The binder covered a mostly helical patch near the N-terminus of a bacterial DUF5655 domain-containing protein. Leucines, methionines and a proline made part of this surface greasy, while histidines, an asparagine, a glutamine and scattered charges offered polar partners alongside.

Target sequence: MATPEEMLQTMINNMPEKTGKSLNDWHAVLKSSGLAKHGEFMKLLKGEHGVTHGFANTISQLYLKPELLEKKAESGDEADEKLLKGKDGIVDIFQKAKSQFKEVKGDVEFSYKNTYISLRTPKKQFALLQPSTKTRVDIGLNLKGVAPEGTVEAAGSWNAMVTHRVKLTAADQVDANLAQWIQKAYDANC

Starting binder: QIFKSEDEEAEYPLFMLLLRSEKEEAEKNGEKIRFTRELLRELKKKFGMEVDLEPYYDPIIEEMNQ

Predicted complex (target, then binder):
């Protein structure tokens, strides 16, 4: 069964044949109009360009919320399922930790490895996210020269690729303090 | 799923993505949405959907409340 994302992509691919223009070309029409609101776009698309309601609504909504298309590419759902196979008890912890990396201010690359996600700046790895056991998620951080503090401990022999480790055994450990440490690691490696 | 028209075929996936966006925005603010038929009817109106989505509400509710 096709996912909503796949159905939408198929519709977008067929848009030139069905409406006379690609999605990008329609978005250029909307941009050129100087209009800003959904209702205005609908009147333009339907009234002046003869686009049927369903296509017009789709064109307008995707123009106003382009992130609707981006969500699938960032999730890595199939890759996450692979990493989390047999580890149902940490799914919430893992996903909450992953969402903090999505909130990092900067250009973050999610590079999936066999057993973990490598989090990278344009220059190098600043962190890793590992569903290490059925009960624990580990975050590794690169913070050379920074003293361990509280839950941010020295990595020791755990992983040579990072300087520090945060052990997560409950979702509420994914908090604002952790977010600050993650951002610090990004800033130190960008 | 079998759709009766090209407009229905367009609006169903759009509706699903807009619902997920509402759910994610609520969760970002520490809230959890309980999707019901009544809420789906309100959101259909909010999103300007014209096609009949009632046949899809039960499967949608099941998926969104997982």
């Amino acid at each position: 069964m096709a996912t909503p994302e796949e159905m939408l992509q198929t519709m977008i691919n067929n848009m030139p044949e069905k409406t006379g223009k690609s999605l990008n070309d329609w978005h250029a029409v909307l941009k050129s109009s100087g209009l800003a609101k959904h209702g205005e776009f609908m009147k333009l698309l339907k009234g002046e360009h003869g686009v049927t309601h369903g296509f017009a609504n789709t064109i307008s909504q995707l123009y106003l919320k382009p992130e609707l298309l981006e969500k699938k590419a960032e999730s890595g759902d199939e890759a996450d399922e692979k990493l989390l196979k047999g580890k149902d008890g940490i799914v919430d912890i893992f996903q909450k930790a992953k969402s903090q990396f999505k909130e990092v201010k900067g250009d973050v690359e999610f590079s999936y490895k066999n057993t973990y996600i490598s989090l990278r700046t344009p220059k190098k790895q600043f962190a890793l996210l590992q569903p290490s056991t059925k009960t624990r998620v580990d975050i590794g951080l690169n913070l050379k020269g920074v003293a361990p503090e509280g839950t941010v401990e020295a990595a020791g022999s755990w992983n040579a690729m990072v300087t520090h480790r945060v052990k997560l055994t409950a979702a509420d450990q994914v908090d604002a303090n952790l977010a600050q440490w993650i951002q610090k690691a990004y800033d130190a490696n960008c | 799923q079998i759709f009766k028209s090209e407009d229905e075929e367009a609006e169903y996936p759009l509706f699903m993505l807009l619902l997920r966006s509402e759910k994610e925005e609520a969760e970002k603010n520490g809230e959890k949405i309980r999707f019901t038929r009544e809420l789906l009817r309100e959101l259909k109106k909010k999103f300007g959907m014209e096609v009949d989505l009632e046949p899809y509400y039960d499967p949608i509710i099941e998926e969104m409340n997982q």

Every structure and binding change described here came from computational prediction, and none was measured.

The binder laid its first helix across the patch and made further contacts through the end of its second helix and the following loop. Each candidate was built from, and compared with, the best design so far, called the reference. Initially that was the starting binder.

The first candidate was E6W+L14P. In the binder's first helix, Glu6 had formed a salt bridge with target Lys18, and Leu14 had rested against target Asn57, Thr58 and Gln61. Predicted binding was greatly reduced. Trp6 lay against the target's Asn14 and Lys18 with no charge to pair, while Pro14 touched its Leu8 and Thr58. Proline lacks the backbone hydrogen a helix needs, making it a plausible culprit, though the lost salt bridge may have contributed.

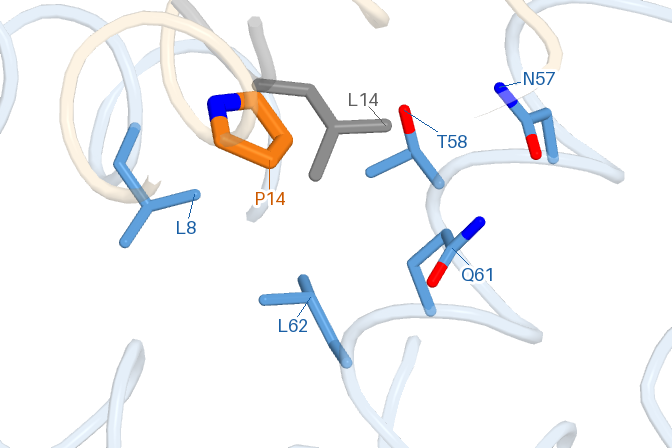
L14P near target Leu8, Asn57, Thr58 and Gln61, with the old side chain gray, the new one orange and target residues blue. Only one of the repeated predictions is pictured each time, with dashes for its possible hydrogen bonds; the text follows the consensus of the predictions, so the two can differ.

D7N+L14F changed Leu14 again, along with Asp7, which had hydrogen-bonded to target Thr52 and the backbone of Gly54. The result was a large predicted loss. The binder shifted, and Asn7 touched target His53 without either bond. Phe14 reached further, to target Leu8, Leu62 and Leu68, but its bulk may have displaced the helix.

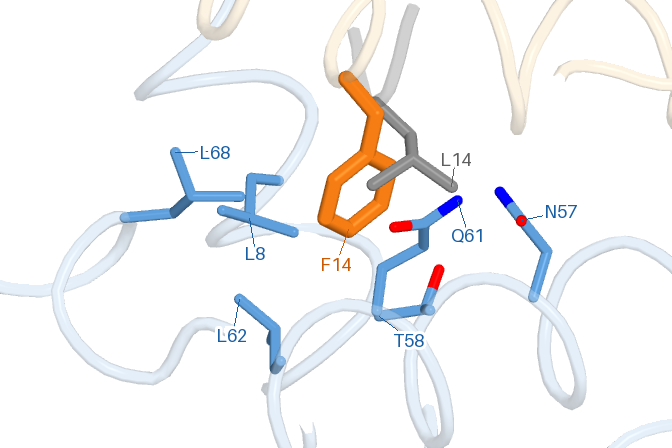
L14F among target Leu8, Thr58, Gln61, Leu62 and Leu68.

In F3V+L18F, the binder residues replaced were Phe3, which had leaned on target Met7 from the opening loop, and Leu18, which had met target Gln61 and Leu68. Predicted binding was sharply reduced. Val3 made no lasting contact, and Phe18 kept the leucine's partners. Valine was probably too short to cover the methionine, although the new ring may also have disturbed the fit.

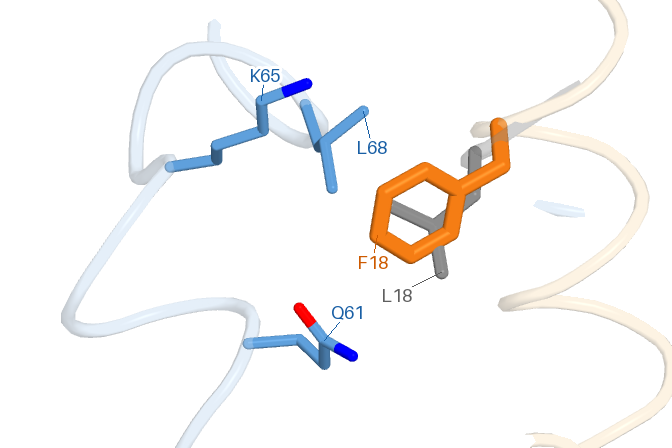
L18F beside target Gln61, Lys65 and Leu68.

D7S+P13N replaced the hydrogen-bonding Asp7 and Pro13, a first-helix residue that had sat against target Pro4 and Met7. A large predicted loss followed. The binder moved and Ser7 lost hold of the target, while Asn13 kept the proline's neighbors. Both the missing bonds and a polar amide on a greasy surface could have been costly.

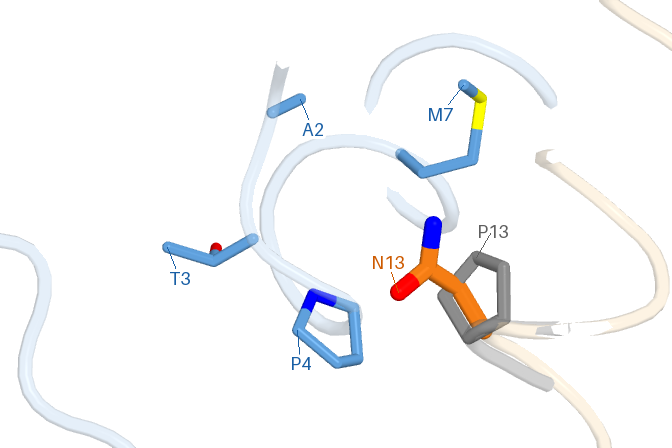
P13N near target Pro4 and Met7, with the old binder laid onto the new pose.

F3V+E11P again removed Phe3, this time with Glu11, which had hydrogen-bonded from the first helix to target His53 and Asn57 and touched Gly54. Here predicted binding was greatly reduced. Neither new residue held a contact. The proline may have strained the helix, but the substitution shared with F3V+L18F also cast suspicion on Val3.

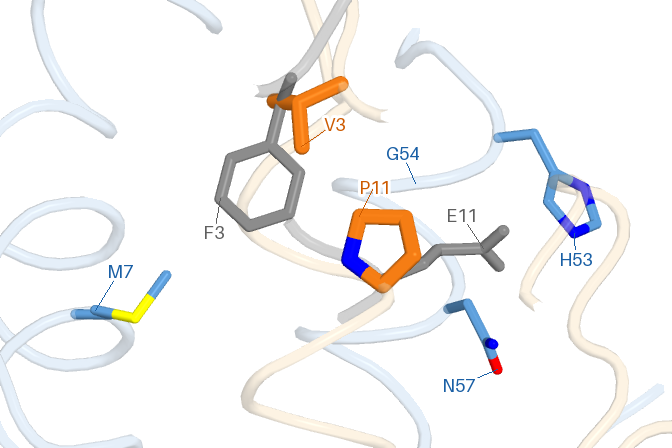
E11P and F3V with target Met7, His53, Gly54 and Asn57.

F47L+E50V moved to the binder's other contact region. Phe47, ending the second helix, had made backbone hydrogen bonds to target Asn57 and Gln61. In the loop, Glu50 had paired with target Lys46 and hydrogen-bonded to His53. Predicted binding was reduced. Val50 merely touched the histidine, and binder Leu47 and Gly48 both lost their backbone bonds to Asn57, suggesting a loosened polar network.

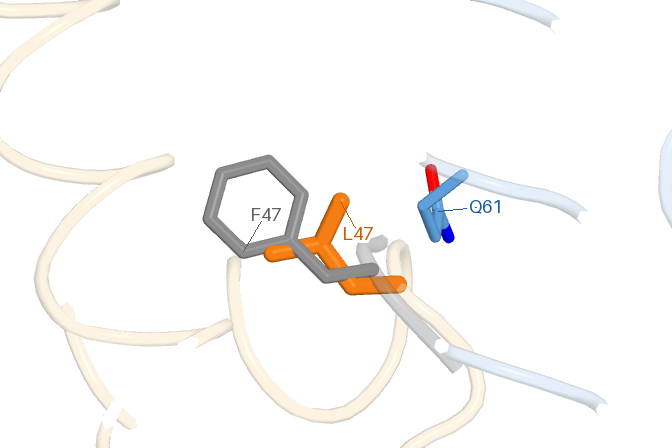
F47L beside target Gln61, with the old binder laid onto the new pose.

L14V+L17S shortened Leu14 and its neighbor on the same helical face, Leu17, which had lain against target Glu5 and Leu8. The predicted loss was large. The binder adopted a different placement altogether, with Val14 at target Tyr116 and Ser17 at target Gln130, Trp158 and Asn159. Too little hydrophobic surface probably remained to hold the original site.

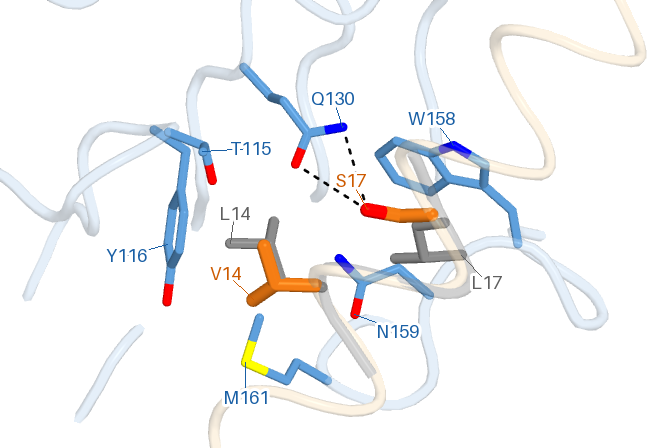
L17S and L14V near target Tyr116, Gln130, Trp158 and Asn159, with the old binder laid onto the new pose.

D7L+L14Q made the binder's polar contact with target Thr52 greasy, and its greasy contact with target Thr58 polar. Predicted binding was much reduced. The binder could not be placed reliably, so no new contacts could be read. Each side chain may have been mismatched to its surroundings.

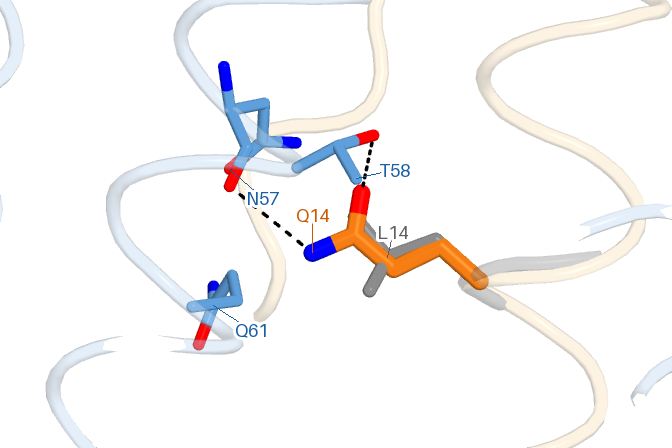
L14Q with target Asn57, Thr58 and Gln61.

M49F+E50R altered the binder's loop, where Met49 had only grazed target Asn57 and Glu50 had paired with target Lys46. This gave a predicted loss. Phe49 remained peripheral, while Arg50 put a positive charge near the lysine and made no hydrogen bond to target His53. Repulsion may have added to the cost of losing the glutamate's polar contacts.

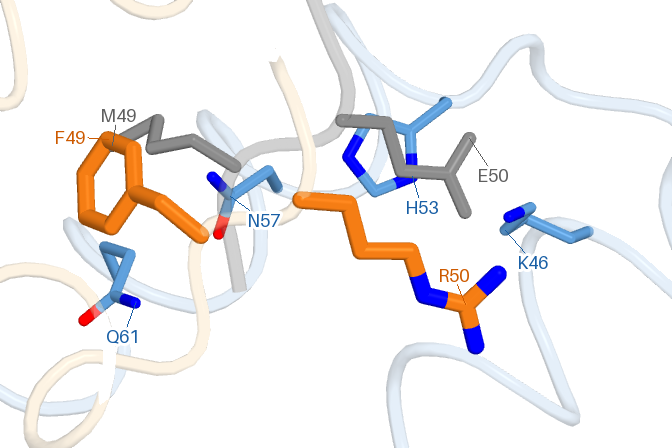
E50R and M49F near target Lys46, His53, Asn57 and Gln61.

P13G+G48D removed the proline facing target Pro4 and Met7 and added a side chain at loop residue Gly48, whose backbone had bonded to target His53 and Asn57. Predicted binding was improved, and this candidate became the reference. Asp48 kept those bonds and added one to target His38. Gly13 hardly touched the target, but binder Glu9 now met Met7; meanwhile binder Asp7 and Glu11 lost their bonds to target Gly54 and His53, respectively. The new histidine contact is an attractive explanation. Removing proline may also have eased the helix, although asparagine had brought no gain there when paired with D7S.

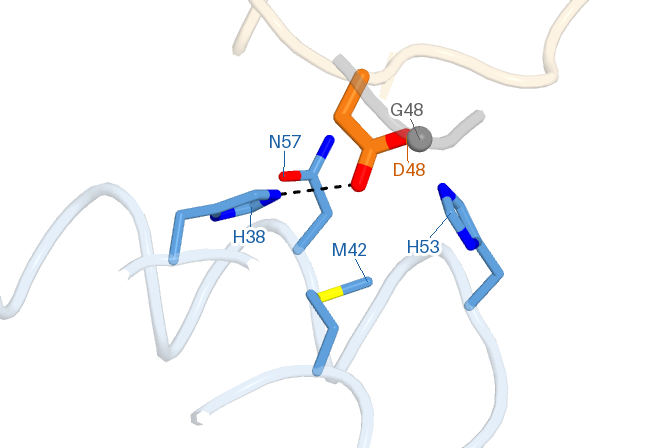
G48D among target His38, Met42, His53 and Asn57.

On that background, S21A+F47W replaced the first helix's Ser21, hydrogen-bonded to target Lys65, and Phe47, which bonded through its backbone. Predicted binding was essentially unchanged, so the reference stayed. Ala21 gave up the bond and just brushed target Leu68, while Trp47 kept the links to target Asn57 and Gln61. The serine's bond seemed dispensable, unless the tryptophan compensated.

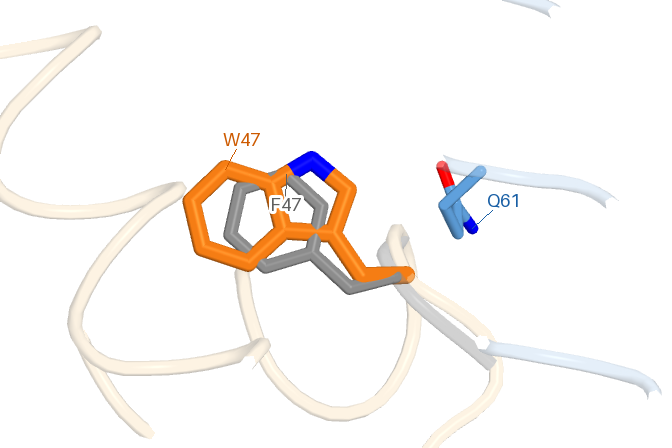
F47W beside target Gln61.

E9A+F47Y put another ring in place of Phe47 and trimmed Glu9, which had touched target Met7. There was no clear predicted change, and neither substitution was kept. Ala9 still reached the methionine, and Tyr47 preserved the backbone bonds. Position 47 appeared to accept different aromatic residues.

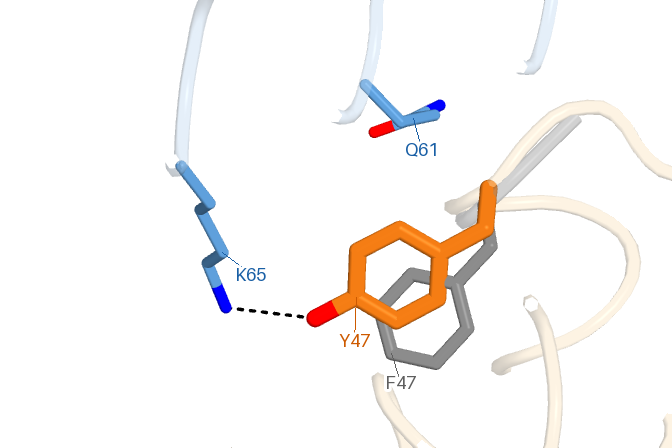
F47Y near target Gln61 and Lys65.

D7N+L17F changed Asp7, still bonded to target Thr52, and Leu17, now against target Pro4, Glu5 and Leu8. Predicted binding was reduced. Asn7 lost the bond and only skimmed target Gly54, while Phe17 traded target Pro4 for Leu68. Either the neutral amide or the bulkier ring could have been responsible.

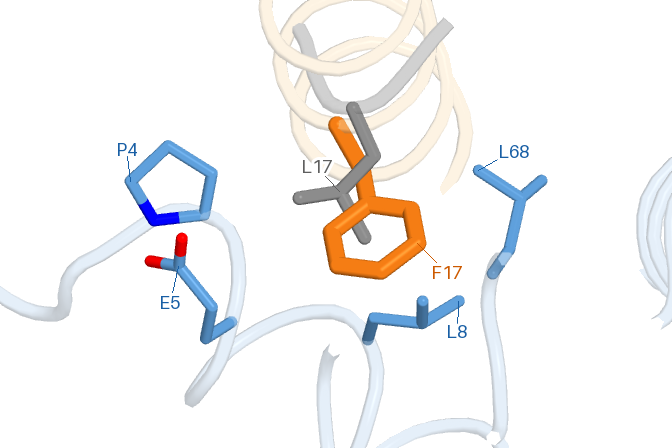
L17F among target Pro4, Glu5, Leu8 and Leu68.

E11Q+E24R neutralized Glu11, which by now only rested on target Gly54, and reversed the charge of Glu24, a first-helix residue with no regular target contact. The pair produced a predicted gain and became the reference. As the binder shifted, Gln11 hydrogen-bonded to target Thr58, Leu14 reached target Leu8, and Glu22 paired with target Lys65. The binder's Glu6 salt bridge and Asp7 bond to target Thr52 disappeared. A neutral amide may have suited this spot better than an unpaired charge, though Arg24, still out of contact, could have helped indirectly.

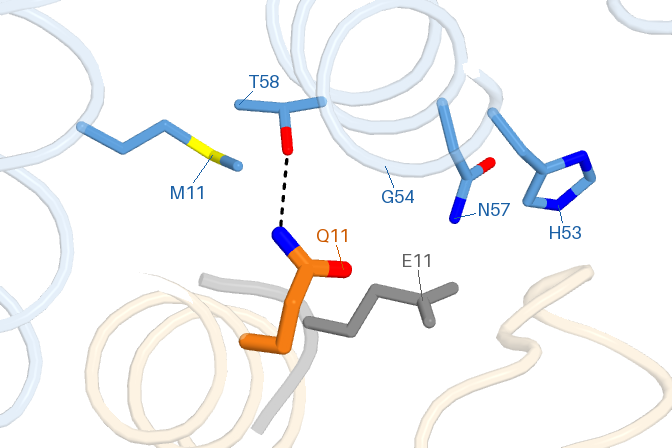
E11Q with target Met11, His53, Gly54, Asn57 and Thr58.

E6L+E27R replaced Glu6, now against target Thr10, and Glu27, which lay further along the helix without a lasting partner. Predicted binding was about the same, leaving the reference in place. The binder shifted, Leu6 kept the threonine contact, and Arg27 touched target Asp77 and formed a salt bridge with Glu81. Such peripheral charge pairs may add little when water competes for them.

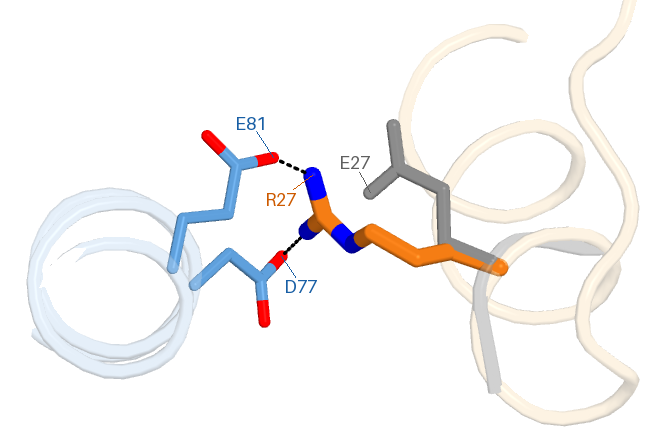
E27R near target Asp77 and Glu81, with the old binder laid onto the new pose.

The best design overall carried E11Q+P13G+E24R+G48D. Its interface was confidently modelled, and its predicted binding was greatly improved over the start.

Final binder: QIFKSEDEEAQYGLFMLLLRSEKREAEKNGEKIRFTRELLRELKKKFDMEVDLEPYYDPIIEEMNQ

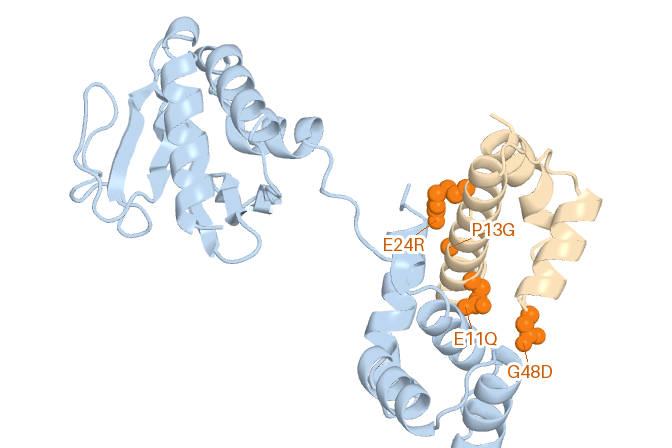
The final complex, with the target pale blue, the binder pale orange and side chains that differ from the start as orange spheres.

Because substitutions always came in pairs, what this target wants must be partly inferred. The predictions favor a hydrophobic helical face, with binder Leu14 on target Leu8 and Thr58, Leu17 on target Pro4 and Glu5, and Leu18 on target Gln61 and Leu68. Every candidate that changed one of these leucines showed a predicted loss, even when a larger ring reached more of the target. Binder Phe3 over target Met7 also looks worth keeping.

Beside that face, the predictions favor well-matched polar groups: binder Gln11 at target Thr58, Asp48 at target His38 and Glu50 at target His53, with an aromatic residue at binder position 47 whose backbone meets target Asn57 and Gln61. Binder Asp7 is safest left alone, since all its replacements accompanied predicted losses, although it made no steady contact in the final design. They argue against adding proline to the first helix, shrinking or enlarging its contact leucines, and placing a positive charge near target Lys46.